The target is a TF-B3 domain-containing protein from Prunus, possibly a single domain of it.

Target sequence: MVDFALPEDLKMKIVELVGSNVKPTLVRDLTFCEHDFGNRLVLVLPESLSGVPINLKKKQSLTVRMIGPSLNVFDMTLSRSADGGHVLKDWNSVMQIEDFEEGDTVYLWSFKDPGDILWFVMHA

Starting antibody Fv: VH: QVQLVQSGAEVKKPGASVKVSCKAFGYTFTYQPIHWVRQAPGQGLEWVGWIRPKRGRARYAQKFQGRVTMTRDTSISTAYMELSRLRSDDTAVYYCARFPNYYNSISFLYWGQGTMVTVSS VL: DIQMTQSPSSVSASVGDRVTIACQASQSIGDFLNWYQQRPGKAPQLLIYKASTLHSGVPSRFSGSGSGTDFTLTINSLQPEDFATYYCQQNGGRDLTFGGGTKLEIK

Computed backbone of the complex, before any changes:
Amino acid sequence: MVDFALPEDLKMKIVELVGSNVKPTLVRDLTFCEHDFGNRLVLVLPESLSGVPINLKKKQSLTVRMIGPSLNVFDMTLSRSADGGHVLKDWNSVMQIEDFEEGDTVYLWSFKDPGDILWFVMHA
Amino acid sequence: QVQLVQSGAEVKKPGASVKVSCKAFGYTFTYQPIHWVRQAPGQGLEWVGWIRPKRGRARYAQKFQGRVTMTRDTSISTAYMELSRLRSDDTAVYYCARFPNYYNSISFLYWGQGTMVTVSS
Amino acid sequence: DIQMTQSPSSVSASVGDRVTIACQASQSIGDFLNWYQQRPGKAPQLLIYKASTLHSGVPSRFSGSGSGTDFTLTINSLQPEDFATYYCQQNGGRDLTFGGGTKLEIK
Repeated sequence: MVDFALPEDLKMKIVELVGSNVKPTLVRDLTFCEHDFGNRLVLVLPESLSGVPINLKKKQSLTVRMIGPSLNVFDMTLSRSADGGHVLKDWNSVMQIEDFEEGDTVYLWSFKDPGDILWFVMHA
Repeated sequence: QVQLVQSGAEVKKPGASVKVSCKAFGYTFTYQPIHWVRQAPGQGLEWVGWIRPKRGRARYAQKFQGRVTMTRDTSISTAYMELSRLRSDDTAVYYCARFPNYYNSISFLYWGQGTMVTVSS
Repeated sequence: DIQMTQSPSSVSASVGDRVTIACQASQSIGDFLNWYQQRPGKAPQLLIYKASTLHSGVPSRFSGSGSGTDFTLTINSLQPEDFATYYCQQNGGRDLTFGGGTKLEIK
């Protein structure tokens, strides 16, 4: 297993926003593709790996937050796909602010804050 | 405080080039795109394009393709817009502008003071 | 390119009047529509973002509505300081575009 750590500026931003008692867990790495992010991103959220159980029912959605590499915070929608996975939506603001390029390796992390709000962290 | 400070007014002849600067203060320059917007006297606002300072990637409005170049110098937190083959209808105030850093707000909250570029014979 | 058609191009009204400015996009932009106020000789100032959200410090007499292609800025109880030019701007496409502007003149 390759040991990936969050960049220090993102760690500091998390502490600023929600405190030091959270442990972000790597959800996945992926190759940035403008088509995928411009439409929707399908996630498989493993229970044990993320430490963040998601119990959305069909047609339900959840507002989540995401921190990008530029330390901006985005409100995103997480919903249940018909095929049993989860879909992260509302990428327009992320695509207009964050400097991702086709083919970049991108890392997605998750955690819950003390108020039980689900967060994602994304960096390249 | 976020602040964008632009270079001073320019007078140019048709066919020349102009390069306008926009120095950023109060935030990490590489974290936000810089947009350029112009306004001819008595006319409306017109988007010229943006530059993302981290890698220097830029996108230009179709009207300006081939005549505009946007660059930056990250060591002095400064963005540049250069417009070539100037014509009299390029006479305008040129603004740099930036989005805020919060909650899906993709709107021009911060503006430079504007740079008047006059193109005359 | 998404074209923004703003109407009217100018309007004269009295203090206390209700003024409505329309903006139409050539294709759907969801709610990615901003409104700006510009006084003569000044840079534009943000009034409303995401079609209907008032920017902090903007008086409550301003309101925005609409989604998709048809948007409206409303000024209730017009004040003398509202004399300015107003612009809509879309941020739903890859390129950004502004409406042609509406000059508000107070009688």

All structures and effects on binding here were predicted by computer, not measured. Numbering is sequential along each chain; H: and L: mark the antibody's heavy and light chains, and unprefixed residues are the target's.

## Candidate 1: CDR-L3

The swap L:Asn91Thr improved the modelled interface. Asparagine had hydrogen-bonded to Gln96 through both side chain and backbone, whereas threonine used its backbone to bond to Asn92 and Gln96. The L:Gly93 backbone also reached Gln96, and L:Lys50 gained a salt bridge to Asp90. The branched threonine may have settled the loop against this target helix. This candidate became the parent, the base for further swaps.

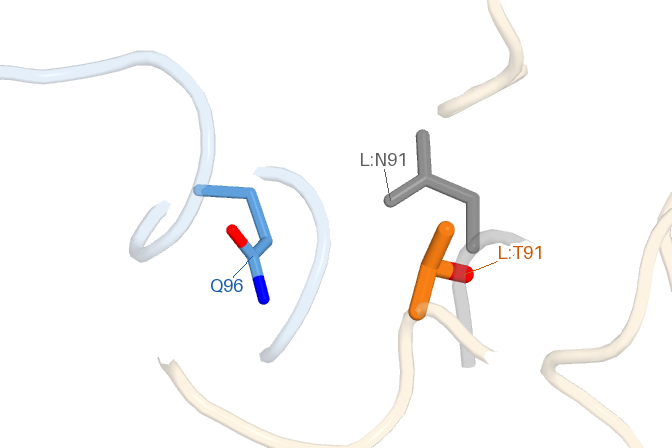
L:Asn91Thr beside Gln96, with the old side chain gray, the new one orange and the target blue. Throughout, dashed lines are the polar contacts of just the one model drawn; a bond that most other predictions lack is treated as absent in the text.

## Candidate 2: CDR-H1 and CDR-H3

With H:Tyr31Ile, H:Tyr102Trp and H:Asn104His, predicted affinity fell. H:Ile31 kept the backbone bond to Asn72 but traded Leu71 for Ser70. H:Trp102 lost the tyrosine's contact with Val73, and H:His104 only grazed Asp75 and Ser93, giving up a hydrogen bond to the Asp75 backbone. No swap could be blamed individually.

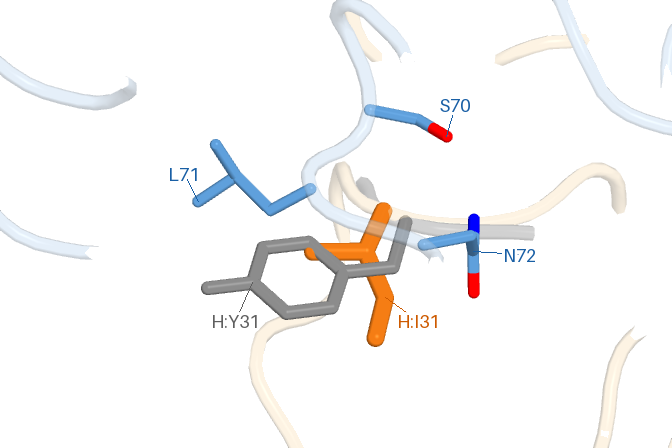
H:Tyr31Ile with Ser70, Leu71 and Asn72.

## Candidate 3: CDR-H2

H:Arg57Asp made the modelled interface deteriorate sharply. Arginine had formed salt bridges with Asp99, Glu101 and Asp104, so aspartate was probably repelled by this acidic patch. The variant could not be placed reliably on the target.

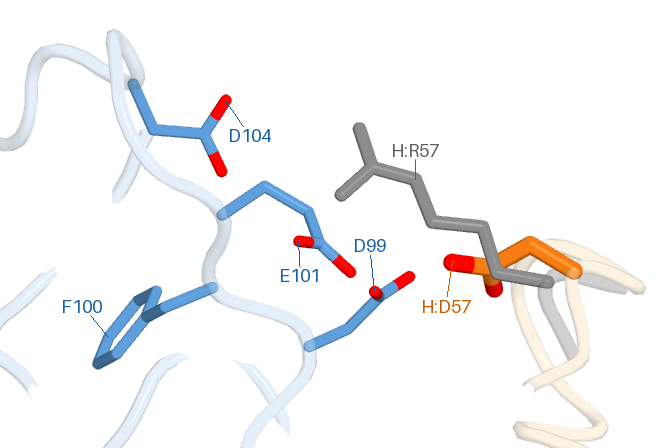
H:Arg57Asp overlaid on the parent's pose, near Asp99, Glu101 and Asp104.

## Candidate 4: CDR-H1 and CDR-L1

Together, H:Tyr31Ser and L:Phe32Glu raised predicted affinity. Serine gave up packing against Leu71 but retained the backbone bond to Asn72, which needs no large side chain. Glutamate lay against Asn92 as phenylalanine had, and added a hydrogen bond to it. A polar partner plausibly suited that amide, though neither swap was tested alone. Both were carried forward.

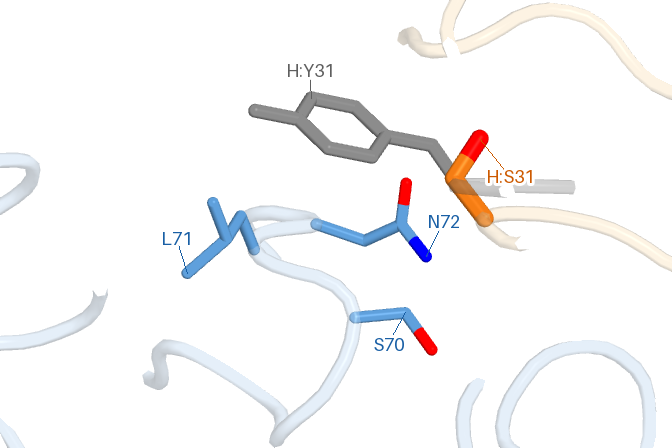
H:Tyr31Ser with Ser70, Leu71 and Asn72.

## Candidate 5: CDR-H2, CDR-H3 and CDR-L3

After H:Arg52Asn, H:Ser107Pro and L:Gly93Thr, predicted affinity fell steeply. H:Arg52 had bonded to the backbone of Met95, Glu98 and Phe100 and paired with Glu101; asparagine engaged only Asp99. H:Pro107 made no lasting contact, like the serine before it, and L:Thr93 kept the backbone bond to Gln96. The antibody shifted, gaining some contacts but breaking H:Arg55's links to Asp104 and the Asp99 backbone.

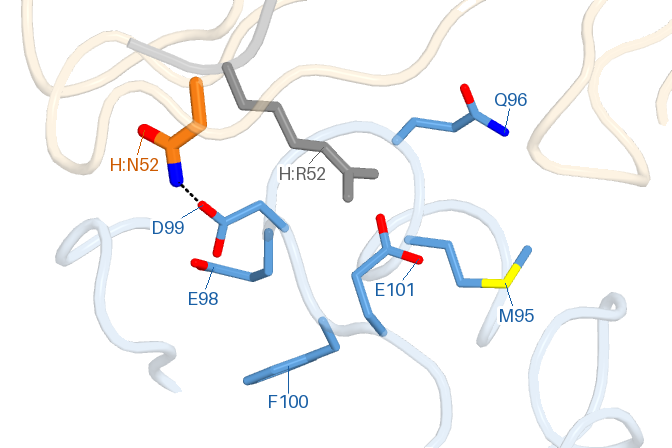
H:Arg52Asn with Met95, Glu98, Asp99, Phe100 and Glu101.

## Candidate 6: CDR-H3 and CDR-L3

H:Tyr103Pro with L:Gly92Ala left predicted affinity essentially unchanged. Proline lost the tyrosine's packing along Val73, Phe74 and Asp75, while alanine merely brushed Asn92 and Gln96. The ring's contact with this strand therefore seemed dispensable. The parent was retained.

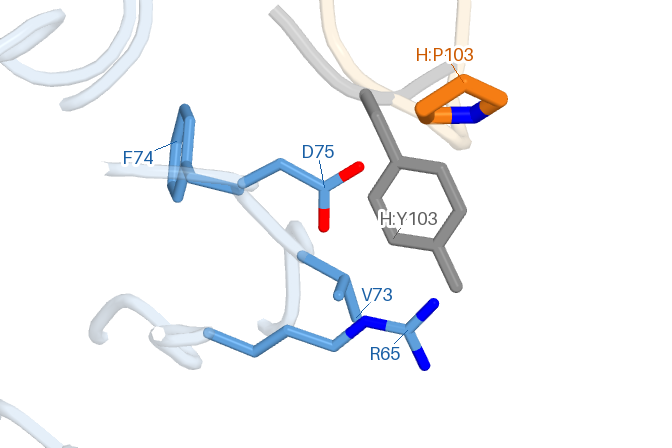
H:Tyr103Pro with Arg65, Val73, Phe74 and Asp75.

## Candidate 7: CDR-H2 and CDR-H3

Combining H:Arg52Tyr and H:Ile106Phe caused a large fall in predicted affinity. In the parent, arginine had bonded to the acidic loop around Asp99, and isoleucine had nestled against Ser93, Gln96 and Ile97. Bulky rings may have fitted poorly, but the modelled complex was too uncertain to show how.

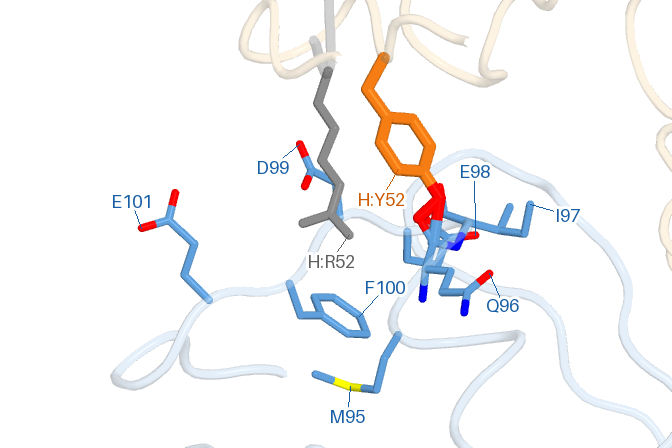
H:Arg52Tyr beside the target stretch from Met95 to Glu101.

## Candidate 8: CDR-H2 and CDR-L3

With H:Arg55Gln and L:Arg94Asn, the modelled interface deteriorated badly. Glutamine lost the salt bridges to Asp99 and Asp104, and asparagine lost both the Glu101 bridge and the packing against Phe37. Neutral amides apparently could not replace positive charge here, even though H:Arg52 picked up a bridge to Asp99.

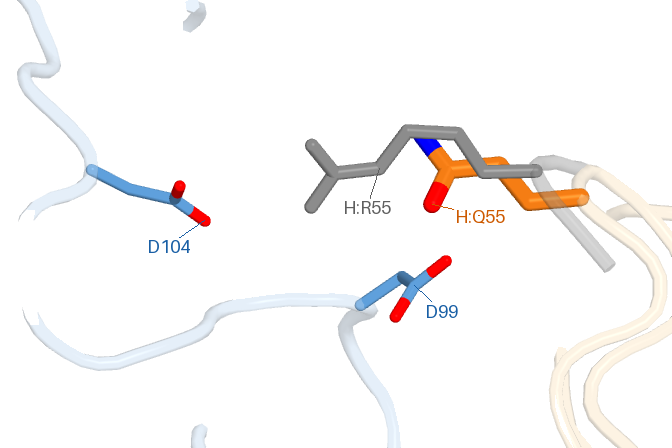
H:Arg55Gln with Asp99 and Asp104.

## Candidate 9: CDR-L3

The reversion L:Thr91Asn lowered predicted affinity. The backbone bond to Asn92 survived, but that to Gln96 disappeared. As in the first candidate, threonine seemed to help by positioning the backbone.

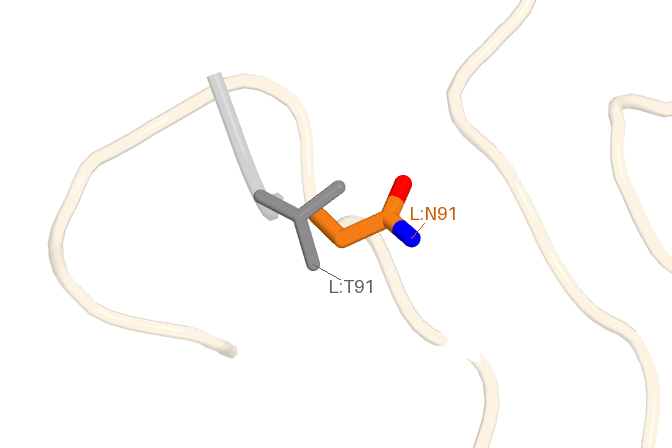
Close-up of L:Thr91Asn.

## Candidate 10: CDR-L3

L:Arg94Phe and L:Leu96Thr together worsened the modelled interface. Phenylalanine rested against Met95 and Gln96, abandoning the arginine's contacts with Phe37 and Glu101. Threonine lost only a glancing contact with Gln96. The new packing apparently did not repay these losses.

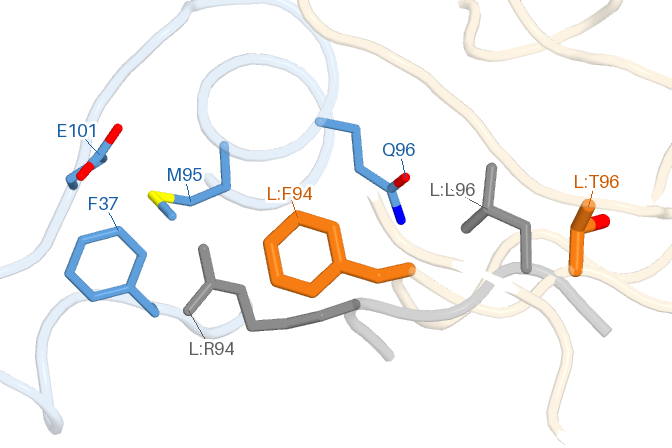
L:Arg94Phe and L:Leu96Thr with Phe37, Met95, Gln96 and Glu101.

## Candidate 11: CDR-L3

When L:Arg94Ser was tried alone, predicted affinity fell. Serine made no lasting target contact, and a new bond from H:Arg57 to the Phe100 backbone did not compensate. This isolated the value of L:Arg94, which probably lay in its reach toward Phe37 and its charge beside Glu101.

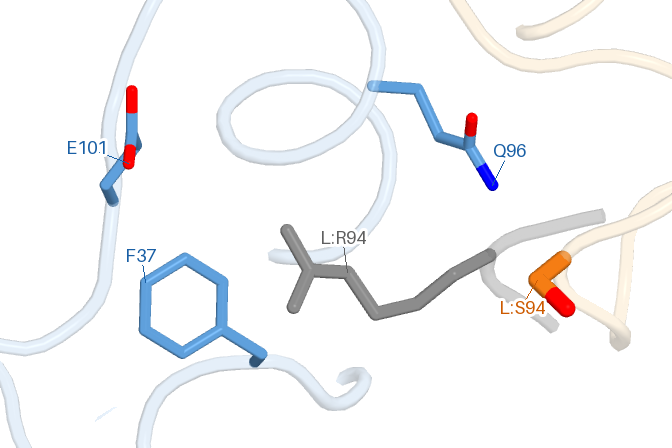
L:Arg94Ser with Phe37, Gln96 and Glu101.

## Candidate 12: CDR-H2

Combining H:Arg52Asn and H:Lys54Arg improved the modelled interface. Asparagine replaced the arginine's polar network with a bond to the Ile97 backbone and stayed against Asp99. H:Arg54 packed against Pro69 and formed a salt bridge with Asp99, both of which lysine had scarcely reached. H:Arg52Asn had also appeared in candidate 5, so its partners evidently mattered; perhaps the new arginine covered for the old. Both swaps joined the parent.

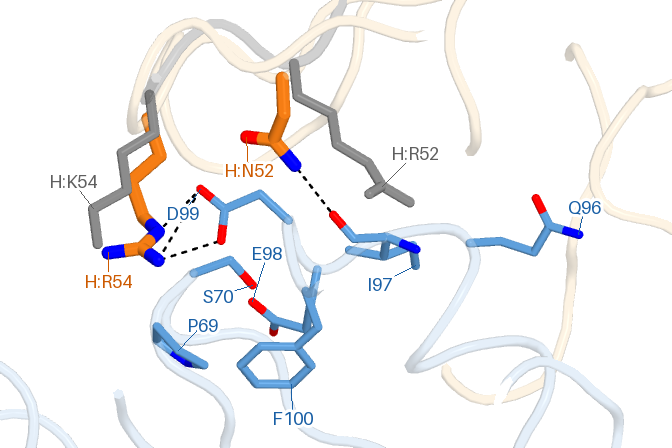
H:Arg52Asn and H:Lys54Arg with Pro69, Ile97 and Asp99.

## Candidate 13: CDR-H3 and CDR-L1

H:Ile106Leu with L:Gly30Asp sent predicted affinity sharply down. Leucine kept the contacts with Ser93, Gln96 and Ile97 and added Asn92, while aspartate just grazed Asn39. Despite some gains elsewhere, H:Arg54 lost Pro69 and Asp99, and H:Arg57 lost Asp104. Those distant losses may have mattered more than anything at the swapped positions.

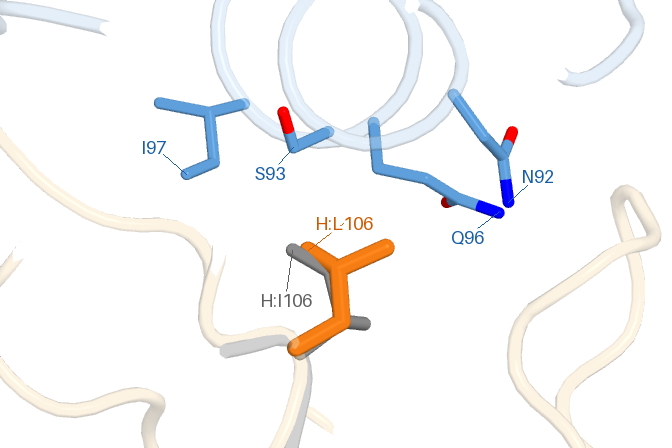
H:Ile106Leu with Asn92, Ser93, Gln96 and Ile97.

## Candidate 14: CDR-H3 and CDR-L3

When H:Ile106Leu was paired with L:Gly92Ala, the modelled interface deteriorated greatly. Leucine touched the same helix residues as isoleucine, and alanine remained as peripheral as glycine. However, H:Arg57 lost its bridge to Asp104, and H:Phe99 and L:Thr91 lost contacts with Gln96. The local contacts did not explain this disruption.

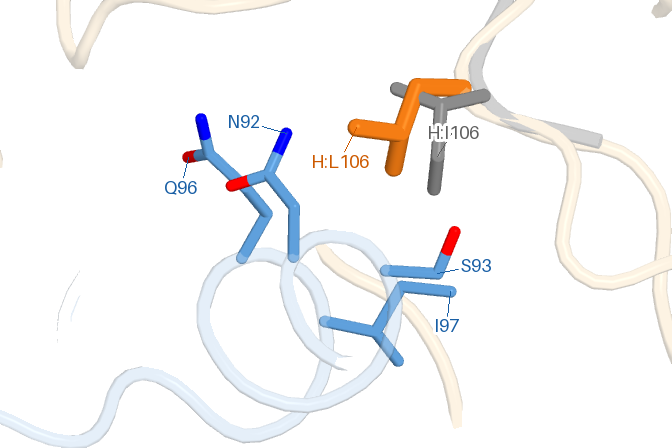
H:Ile106Leu beside Asn92, Ser93, Gln96 and Ile97.

## Candidate 15: CDR-H3

With H:Tyr102Asn, H:Tyr103Pro and H:Ile106Leu, predicted affinity rose. Neither H:Tyr102 nor its replacement held a stable contact. Proline let go of Val73 and Asp75 but kept Phe74 and the backbone bond to Ser93. Leucine extended its packing to Asn92, and L:Arg94 gained a salt bridge to Glu34. Given the two preceding candidates, leucine may have needed this altered loop around it. All three swaps were carried forward.

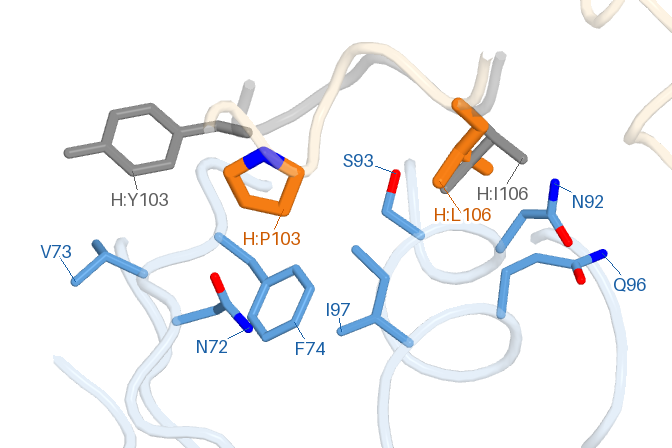
H:Ile106Leu and H:Tyr103Pro with Phe74, Asn92, Ser93, Gln96 and Ile97.

## Candidate 16: CDR-L2

After L:Thr53Ser, predicted affinity held steady. Neither side chain engaged the target consistently, which probably explains why this conservative swap mattered little. It was not kept.

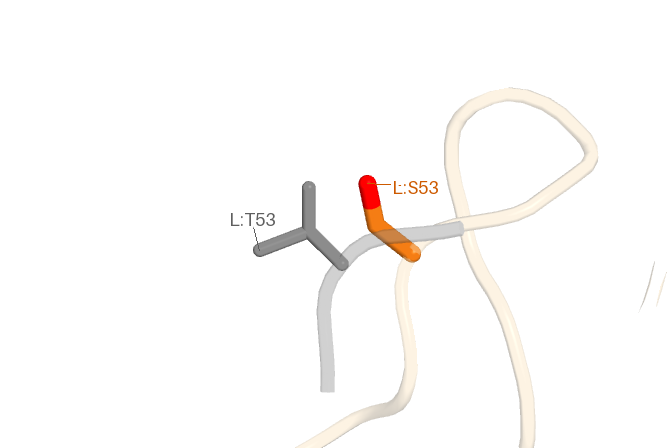
Close-up of L:Thr53Ser.

## Candidate 17: CDR-H2, CDR-L1 and CDR-L3

H:Arg54Glu, L:Glu32Asp and L:Gly92Val left the modelled interface about as good as the parent's. H:Glu54 lost Pro69 and Asp99, and neighbouring H:Asn52 and H:Arg55 lost bonds too. Meanwhile, L:Asp32 bonded to Asn39 as well as Asn92, L:Val92 packed against Gly38 and Asn39, and H:Trp50 engaged Gln96 and Asp99. Gains and losses seemed to cancel, and the parent stayed.

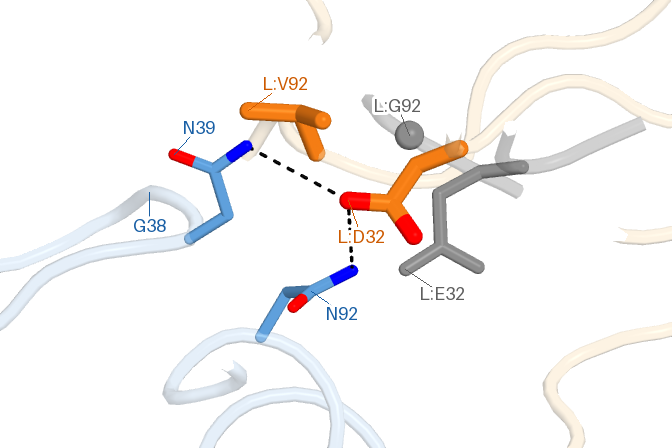
L:Gly92Val and L:Glu32Asp with Gly38, Asn39 and Asn92.

## What the predictions favor

Candidate 15 was the best overall, with predicted affinity far above the start and a confidently modelled interface. It carried H:Tyr31Ser, H:Arg52Asn, H:Lys54Arg, H:Tyr102Asn, H:Tyr103Pro, H:Ile106Leu, L:Phe32Glu and L:Asn91Thr.

Final sequence: VH: QVQLVQSGAEVKKPGASVKVSCKAFGYTFTSQPIHWVRQAPGQGLEWVGWINPRRGRARYAQKFQGRVTMTRDTSISTAYMELSRLRSDDTAVYYCARFPNNPNSLSFLYWGQGTMVTVSS VL: DIQMTQSPSSVSASVGDRVTIACQASQSIGDELNWYQQRPGKAPQLLIYKASTLHSGVPSRFSGSGSGTDFTLTINSLQPEDFATYYCQQTGGRDLTFGGGTKLEIK

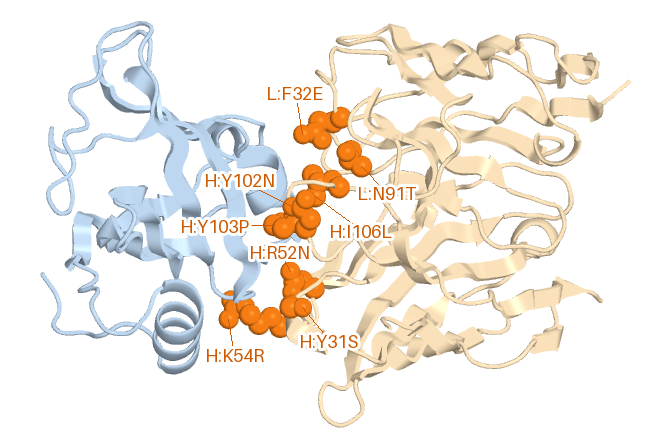
The final complex, with the target pale blue, the antibody pale orange and side chains that differ from the start as orange spheres.

Above all, the predictions favored long, positive side chains facing the target's acidic patch. Arginines at H:54, H:55 and H:57 met Asp99, Glu101 and Asp104, while L:Arg94 paired with Glu34 and Glu101 and lay against Phe37.

Along the helix from Asn92 to Ile97, they favored nonpolar packing from H:Pro33, H:Phe99 and an aliphatic residue at H:106, backbone bonds from L:Thr91 and L:Gly93, and an acidic hydrogen-bond partner at L:32. Beside the strand from Asn72 to Asp75, the small H:Ser31 and H:Pro103 sufficed.

The changes to avoid were an acid at H:57, asparagine at L:91 and loss of L:Arg94, along with the combinations that neutralized H:55 or put aromatic rings at H:52 and H:106. H:Asn52 was favored only alongside H:Arg54, and H:Leu106 only alongside H:Asn102 and H:Pro103, so the predictions supported keeping each group together.